# Fitting a minibinder to a SIMPL domain

The surface in play belongs to a SIMPL domain-containing protein from Alphaproteobacteria. It consists of a helical stretch, the strands beside it and nearby loops, and it mixes hydrophobic side chains, acidic groups and exposed backbone. A minibinder of 93 residues covers it.

The target's sequence: MKMRLLGLGALTLGFAPPLAAQTEMARPSIAANETILRVQGTGRIAAVPEVMTITLGVVTTGESAAAALDANNRKLAPVIAALREAGIPPEQIQTSGLSVDPQFADTRNASADRILGFRASSAVTVESRDLASAGDLVSALFDAGANSISGPEFAVAEENVERLTRRAEAEALREARAQADATASALGMRVARVLLVSDSQVQLGRGSGSIVVTGARIAQTPIEPGEITIEARYGLEFALVPLPGR

The starting binder: RRWEWSVLEIDADFDPDDEDSVKEFAKQVAEAVEEKLGEDFKPDYELFPAPGSPDEYTIKLPAKNGKSRAFVQVEPLPDGRARLFVMYLVKDE

Each round applies a set of substitutions to the running best, which at first is the starting binder. Every structure here is computed, as is every judgment of whether binding rises, falls or holds; nothing is measured.

## Round 1

Does W3→S + K36→N + F48→L + P49→D weaken binding? Yes, it is predicted to. In the starting binder, W3 rests against target M52, A134, G135 and F154, F48 against N147, and P49 against V59, while K36 has no lasting contact. The variant has no reliable pose. Serine and aspartate would give up hydrophobic surface, a plausible cost, but the blame can't be divided.

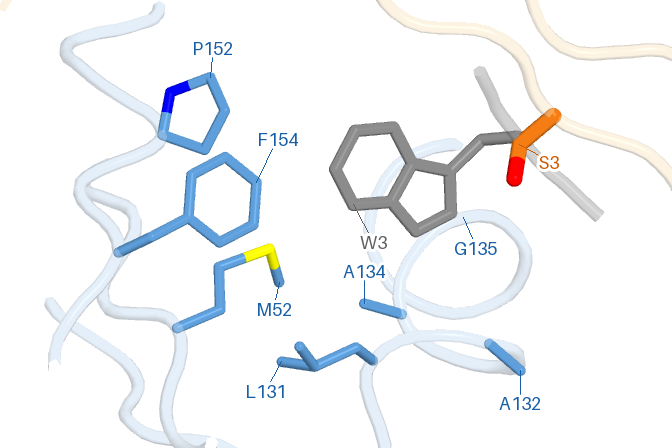
W3→S laid onto the earlier pose near target M52, A134 and F154, with the old side chain gray, the new one orange and target residues blue. Only one of the repeated predictions is pictured each time, with dashes for its possible hydrogen bonds; the text goes by what most predictions agree on, which may be fewer bonds.

## Round 2

Would E35→D + L89→Y be a step backward? Yes, predicted binding worsens. The binder's E35 has no steady partner, whereas its L89 lies against G135 and S139 on the target helix. No convincing placement emerges for the variant. A tyrosine ring may be too bulky so close to the helix.

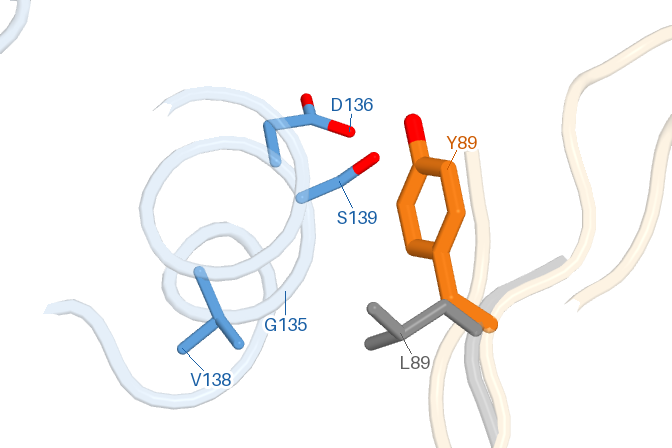
L89→Y laid onto the earlier pose, beside target G135 and S139.

## Round 3

How does W5→L + V7→T compare with the running best? It is predicted to outperform it by a wide margin. On the binder's first strand, W5 only grazes target F154. As the pose shifts, leucine settles against both P152 and F154, and its backbone hydrogen-bonds to target S210. Threonine gives up V7's faint contacts with target G209, I211 and I223.

The smaller, more flexible leucine may let the strand sit closer, though the substitutions aren't tested apart. Both are carried forward.

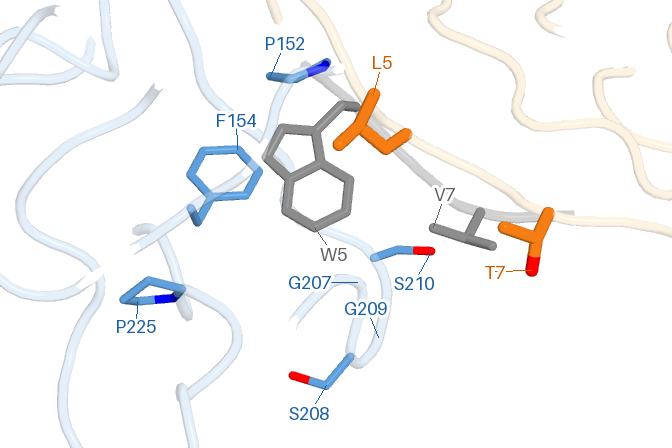
W5→L + V7→T, with target P152, F154, G209 and S210.

## Round 4

Where should L5→M + D15→S + F48→Y + R69→Y rank against the running best? Below it, by prediction. The binder's D15 and R69 form salt bridges with target R108 and D143, and the neutral replacements lose both, although Y69 keeps a hydrogen bond to target S139. In a shifted pose, M5 retains target P152 but loses F154 and S210, and Y48 retains N147 but loses V59. The binder's D92 also approaches the like-charged target D136, so poorer charge pairing is one likely cost.

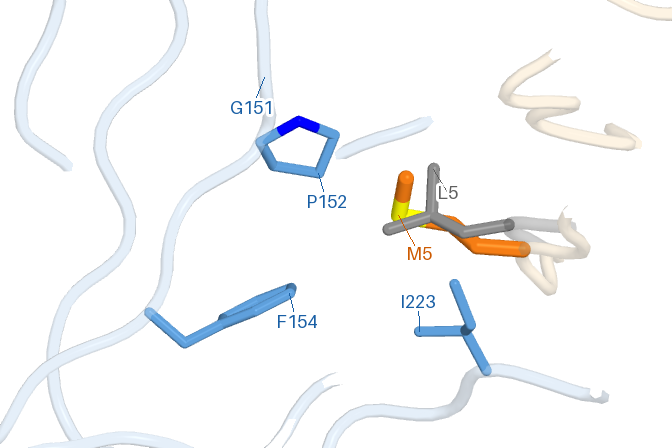
L5→M, with target P152 and F154.

## Round 5

Does R2→H + Q73→N weaken binding? Yes, the predicted loss is large. Binder position 2 only brushes the target with either residue. On the binder's third strand, Q73 hydrogen-bonds to the backbone of target G151, while asparagine, one carbon shorter, bonds to that of I149 instead. Reach may matter here, though so modest a change in contacts doesn't fully explain the drop.

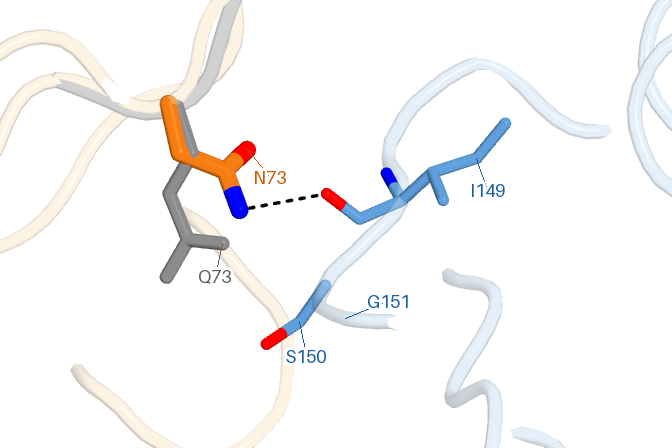
Q73→N, with target I149, S150 and G151.

## Round 6

Would R2→Y + P51→W set the binder back? Yes, modelled binding gets much worse. The binder's R2 just skims target V213, but its loop residue P51 nestles among target T55, S148, I149 and S150. The variant's position is uncertain. Tryptophan probably overfills a spot that suits a compact ring, and it removes proline's restraint on the loop.

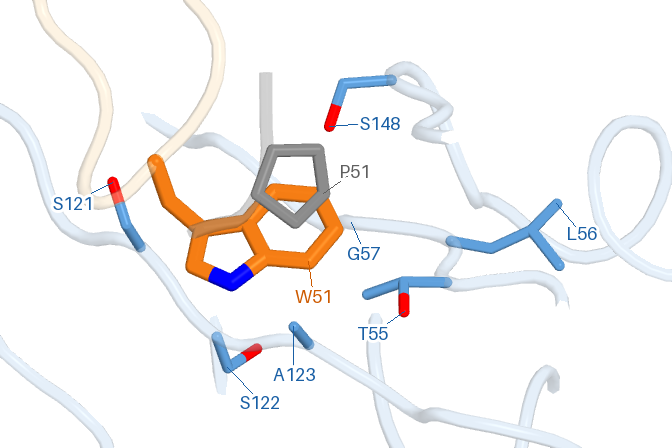
P51→W laid onto the earlier pose, near target T55, A123 and S148.

## Round 7

How does L5→W + I59→L + R83→P + L89→P measure up to the running best? It probably falls far short, and it has no dependable pose. The binder's L5 normally meets target P152 and F154, and its L89 meets G135; its I59 and R83 have no steady partners. Both prolines land in the binder's fourth strand. Proline lacks the backbone NH used in strand pairing, so the fold itself may suffer.

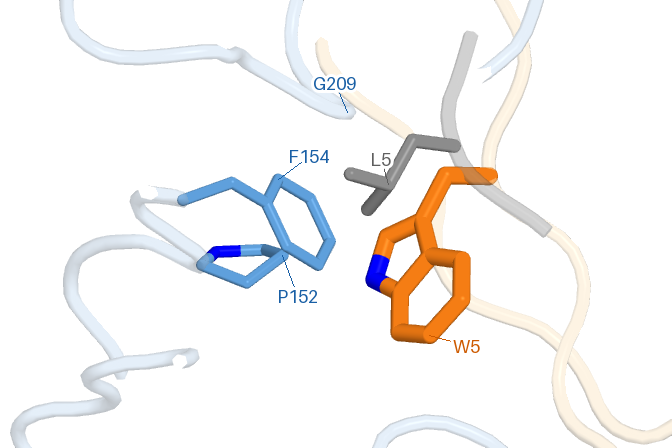
L5→W, with target P152, F154 and G209.

## Round 8

How should D15→E + F48→H be ranked against the running best? Far below it in predicted binding. The binder's D15 pairs with target R108, and its F48 leans on V59 and N147. Glutamate keeps the charge but adds length, while histidine offers a smaller, more polar ring. Either could spoil the fit, but without a trustworthy pose the cause stays open.

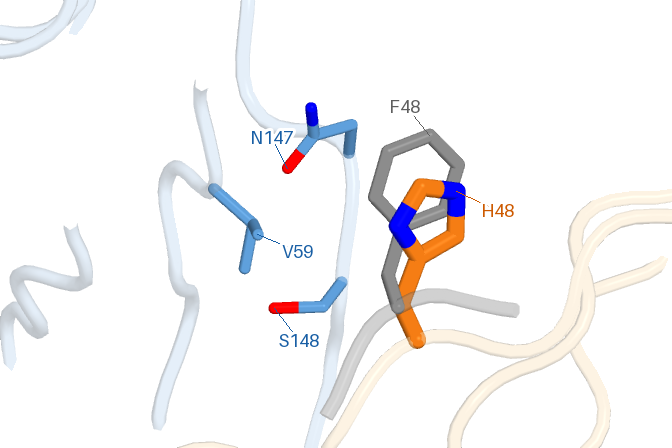
F48→H, with target V59, N147 and S148.

## Round 9

Does L5→V + T58→I weaken binding? Yes, sharply, according to the prediction, which leaves the pose unresolved. On the binder's second strand, T58 touches target S148 and hydrogen-bonds to the backbone of I149. Isoleucine has no hydroxyl to make that bond, and valine may be too short to match leucine's contact with target P152 and F154.

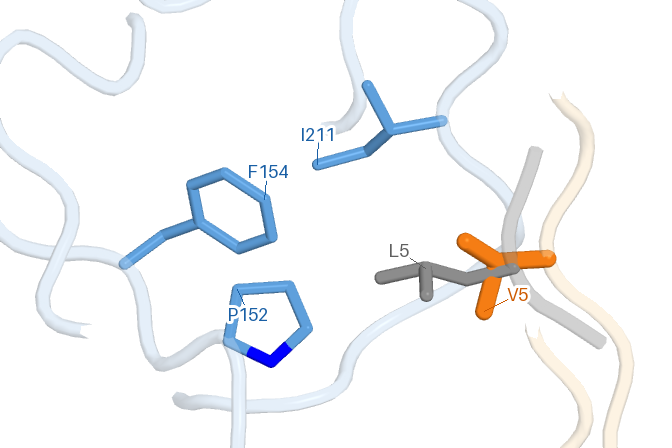
L5→V laid onto the earlier pose, near target P152, F154 and I211.

## Round 10

Would F48→R + Q73→E be a step backward? Yes, a big one in the prediction, with no clear docking position. Arginine puts a charge where the binder's F48 meets the hydrophobic target V59. Glutamate has the length of the binder's Q73 but cannot normally donate a hydrogen bond, which may cost the link to target G151's backbone.

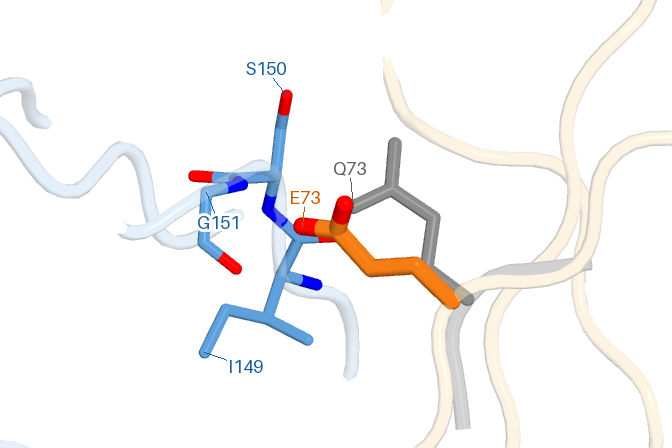
Q73→E laid onto the earlier pose, beside target I149, S150 and G151.

## Round 11

How does R1→E + W3→R + F48→Y + F71→P fare against the running best? It is expected to do much worse. The binder's W3 covers target A134, G135, P152, F154 and V213, and its F71 covers V138 and F142. Its F48 meets target V59 and N147, while R1 scarcely touches V213. The variant can't be placed reliably. Stripping aromatic rings from these greasy patches and putting proline in a strand are both plausible causes.

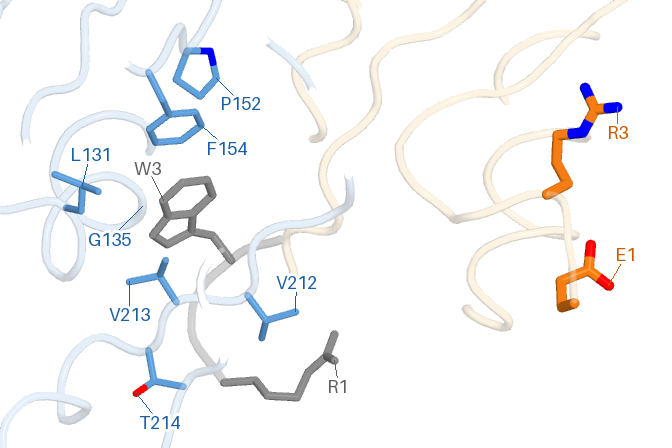
W3→R + R1→E laid onto the earlier pose, near target G135, P152, F154 and V213.

## Round 12

Where does L5→W + K36→A rank against the running best? Lower, in computed binding. Tryptophan touches target F154 and I223 but loses leucine's P152 contact and the backbone bond to S210. The pose shifts, and the binder's W3 also leaves P152. In the binder's helix, A36 gains only a glancing contact with target I218. This mirrors round 3 and supports the idea that tryptophan is too large at position 5.

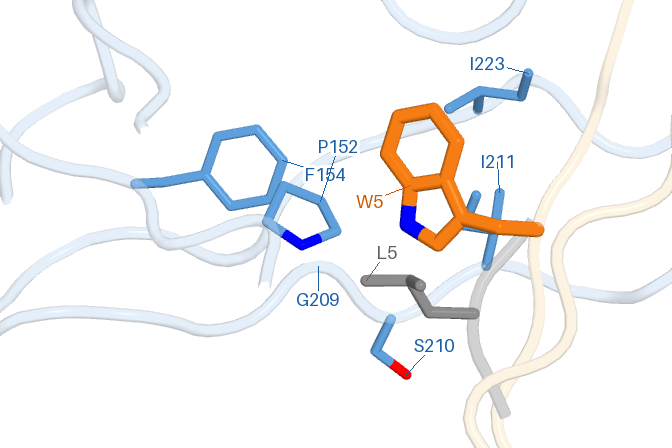
L5→W, with target P152, F154, S210 and I223.

## Round 13

Does R1→M + R2→Y + E4→M + T58→H weaken binding? Yes, the modelled drop is steep, and no firm pose remains. The binder's R1, R2 and E4 only graze the target loop from I211 to V213, so their contacts explain little. Histidine in place of the binder's T58 may be too big to preserve the short hydrogen-bonding reach to target I149.

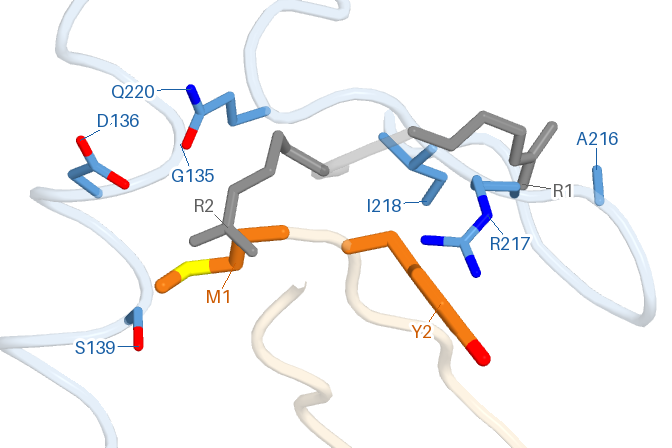
R2→Y + R1→M, with target D136, S139, R217 and I218.

## Round 14

Would E34→K + F48→Y be a step backward? No, it is a predicted step forward. Position 34, in the binder's helix, has no steady target contact with either charge. The pose shifts, and tyrosine keeps phenylalanine's contact with target N147 while losing V59.

These contacts don't account for the gain. Y48 also appears in the losing rounds 4 and 11, so its own contribution is unclear. Both substitutions join the running best.

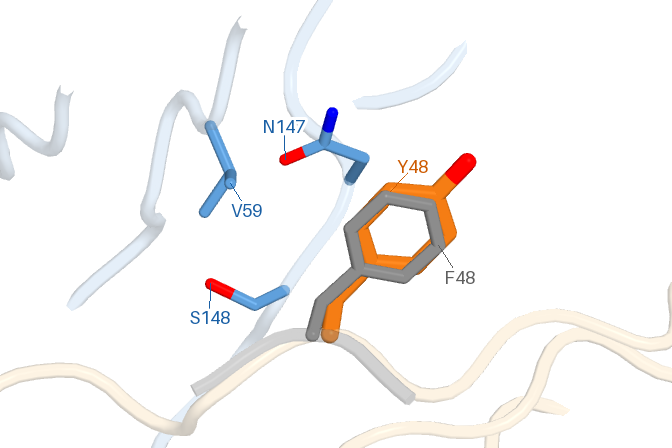
F48→Y, with target V59, N147 and S148.

## Round 15

How does R2→N + L5→F + T58→Y + Y88→M compare with the running best? It probably performs far worse, and its placement is unsettled. The binder's R2 and Y88 have no regular partners at this stage. The likelier trouble is the bulky rings replacing its L5, against target P152, and its T58, against S148 and I149.

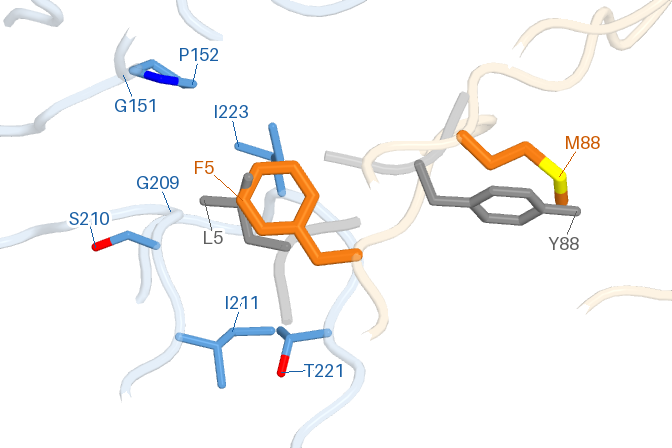
L5→F + Y88→M, with target P152, S210 and I211.

## Round 16

How should R2→D + W3→F + L5→M + E39→M rank against the running best? Far beneath it, by prediction, with no credible pose. The binder's W3 lies on target A134, G135 and P152 and hydrogen-bonds to the backbone of A132. Phenylalanine stays aromatic but lacks the ring NH for that bond. Methionine may also fit target P152 less well than leucine, while binder positions 2 and 39 have no steady contacts to lose.

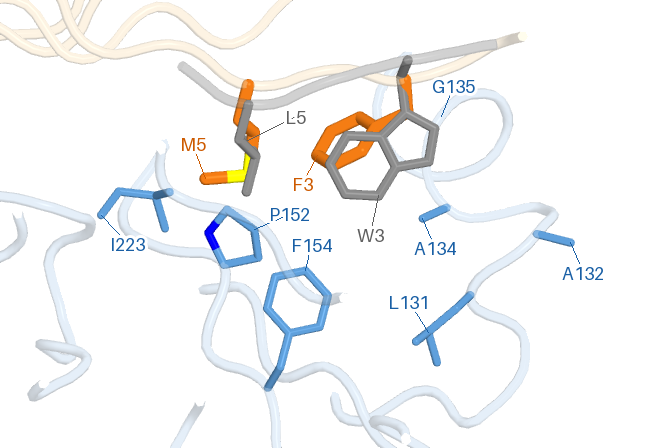
W3→F + L5→M, with target A132, A134, G135 and P152.

## Round 17

Does E4→G + P49→D weaken binding? Yes, heavily in the prediction, which yields no secure pose. The binder's P49 sits against target V59, and its backbone hydrogen-bonds to S148. Aspartate would loosen that loop and put a charge beside valine. The binder's E4 has no stable contact here, but glycine could destabilize its strand.

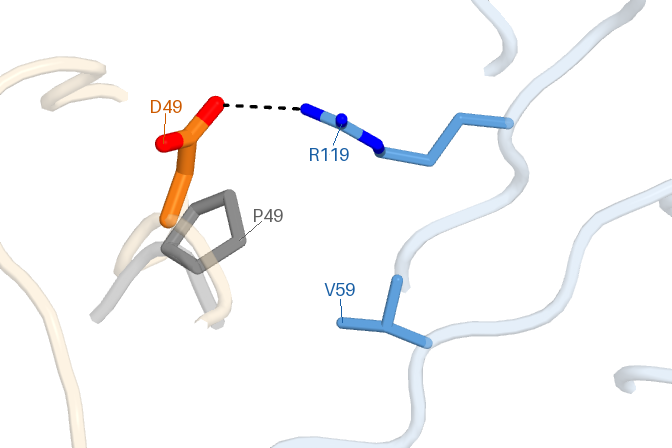
P49→D, with target V59 and R119.

## Round 18

Would R1→S + V74→A + F85→T + L89→V set the binder back? No, predicted binding improves. The binder's R1 hardly reaches target D136, whereas serine hydrogen-bonds to it, with side chains and backbones both taking part. V89 keeps leucine's contact with target G135, and binder positions 74 and 85 still have no steady partners.

The pose shifts, bringing the binder's M87 onto target P152. Less favorably, its R69 loses a hydrogen bond to target S139, and its D17 nears the like-charged D106. The new bonds may outweigh these costs, though no substitution is isolated. All four are kept.

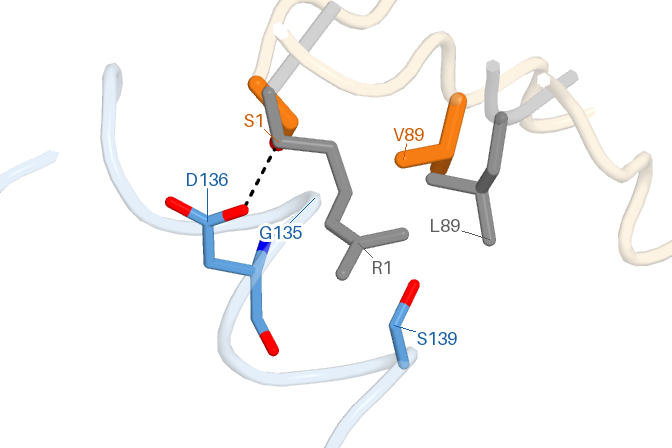
R1→S + L89→V, with target G135, D136 and S139.

## What this target wants

The best design overall comes from round 18 and is predicted to bind far better than the start. It carries R1→S + W5→L + V7→T + E34→K + F48→Y + V74→A + F85→T + L89→V.

Its sequence: SRWELSTLEIDADFDPDDEDSVKEFAKQVAEAVKEKLGEDFKPDYELYPAPGSPDEYTIKLPAKNGKSRAFVQAEPLPDGRARLTVMYVVKDE

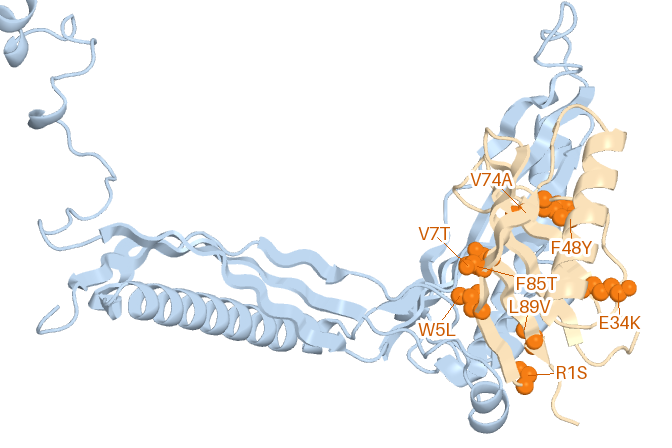
The final complex, with the target pale blue, the binder pale orange and side chains that differ from the start as orange spheres.

Because the substitutions always come in groups, preferences at single positions are inferences. On the binder's first strand, the predictions favor tryptophan at 3, lying between the target's helix and its P152 and F154, and leucine at 5. The backbones of these binder residues pair with target V213 and I211. Just ahead of them, a small polar serine at 1 suits target D136.

Along the target's S148 to G151 stretch, they favor compact binder prolines at 49 and 51, with threonine at 58 and glutamine at 73 to hydrogen-bond to exposed backbone. An aromatic ring at binder position 48, tyrosine in the final design, covers target V59 and N147.

Against the target helix, the favored design places hydrophobic F71, M87 and V89. It also keeps two salt bridges, from binder D15 to target R108 and from binder R69 to target D143.

The predictions argue against bulky rings at binder positions 5, 51, 58 and 89, charges at 3, 48, 49 and 73, and prolines in the strands. Even mild swaps such as W3→F and Q73→N appear only in much poorer variants, so the reach and hydrogen-bond donors of those side chains look worth preserving.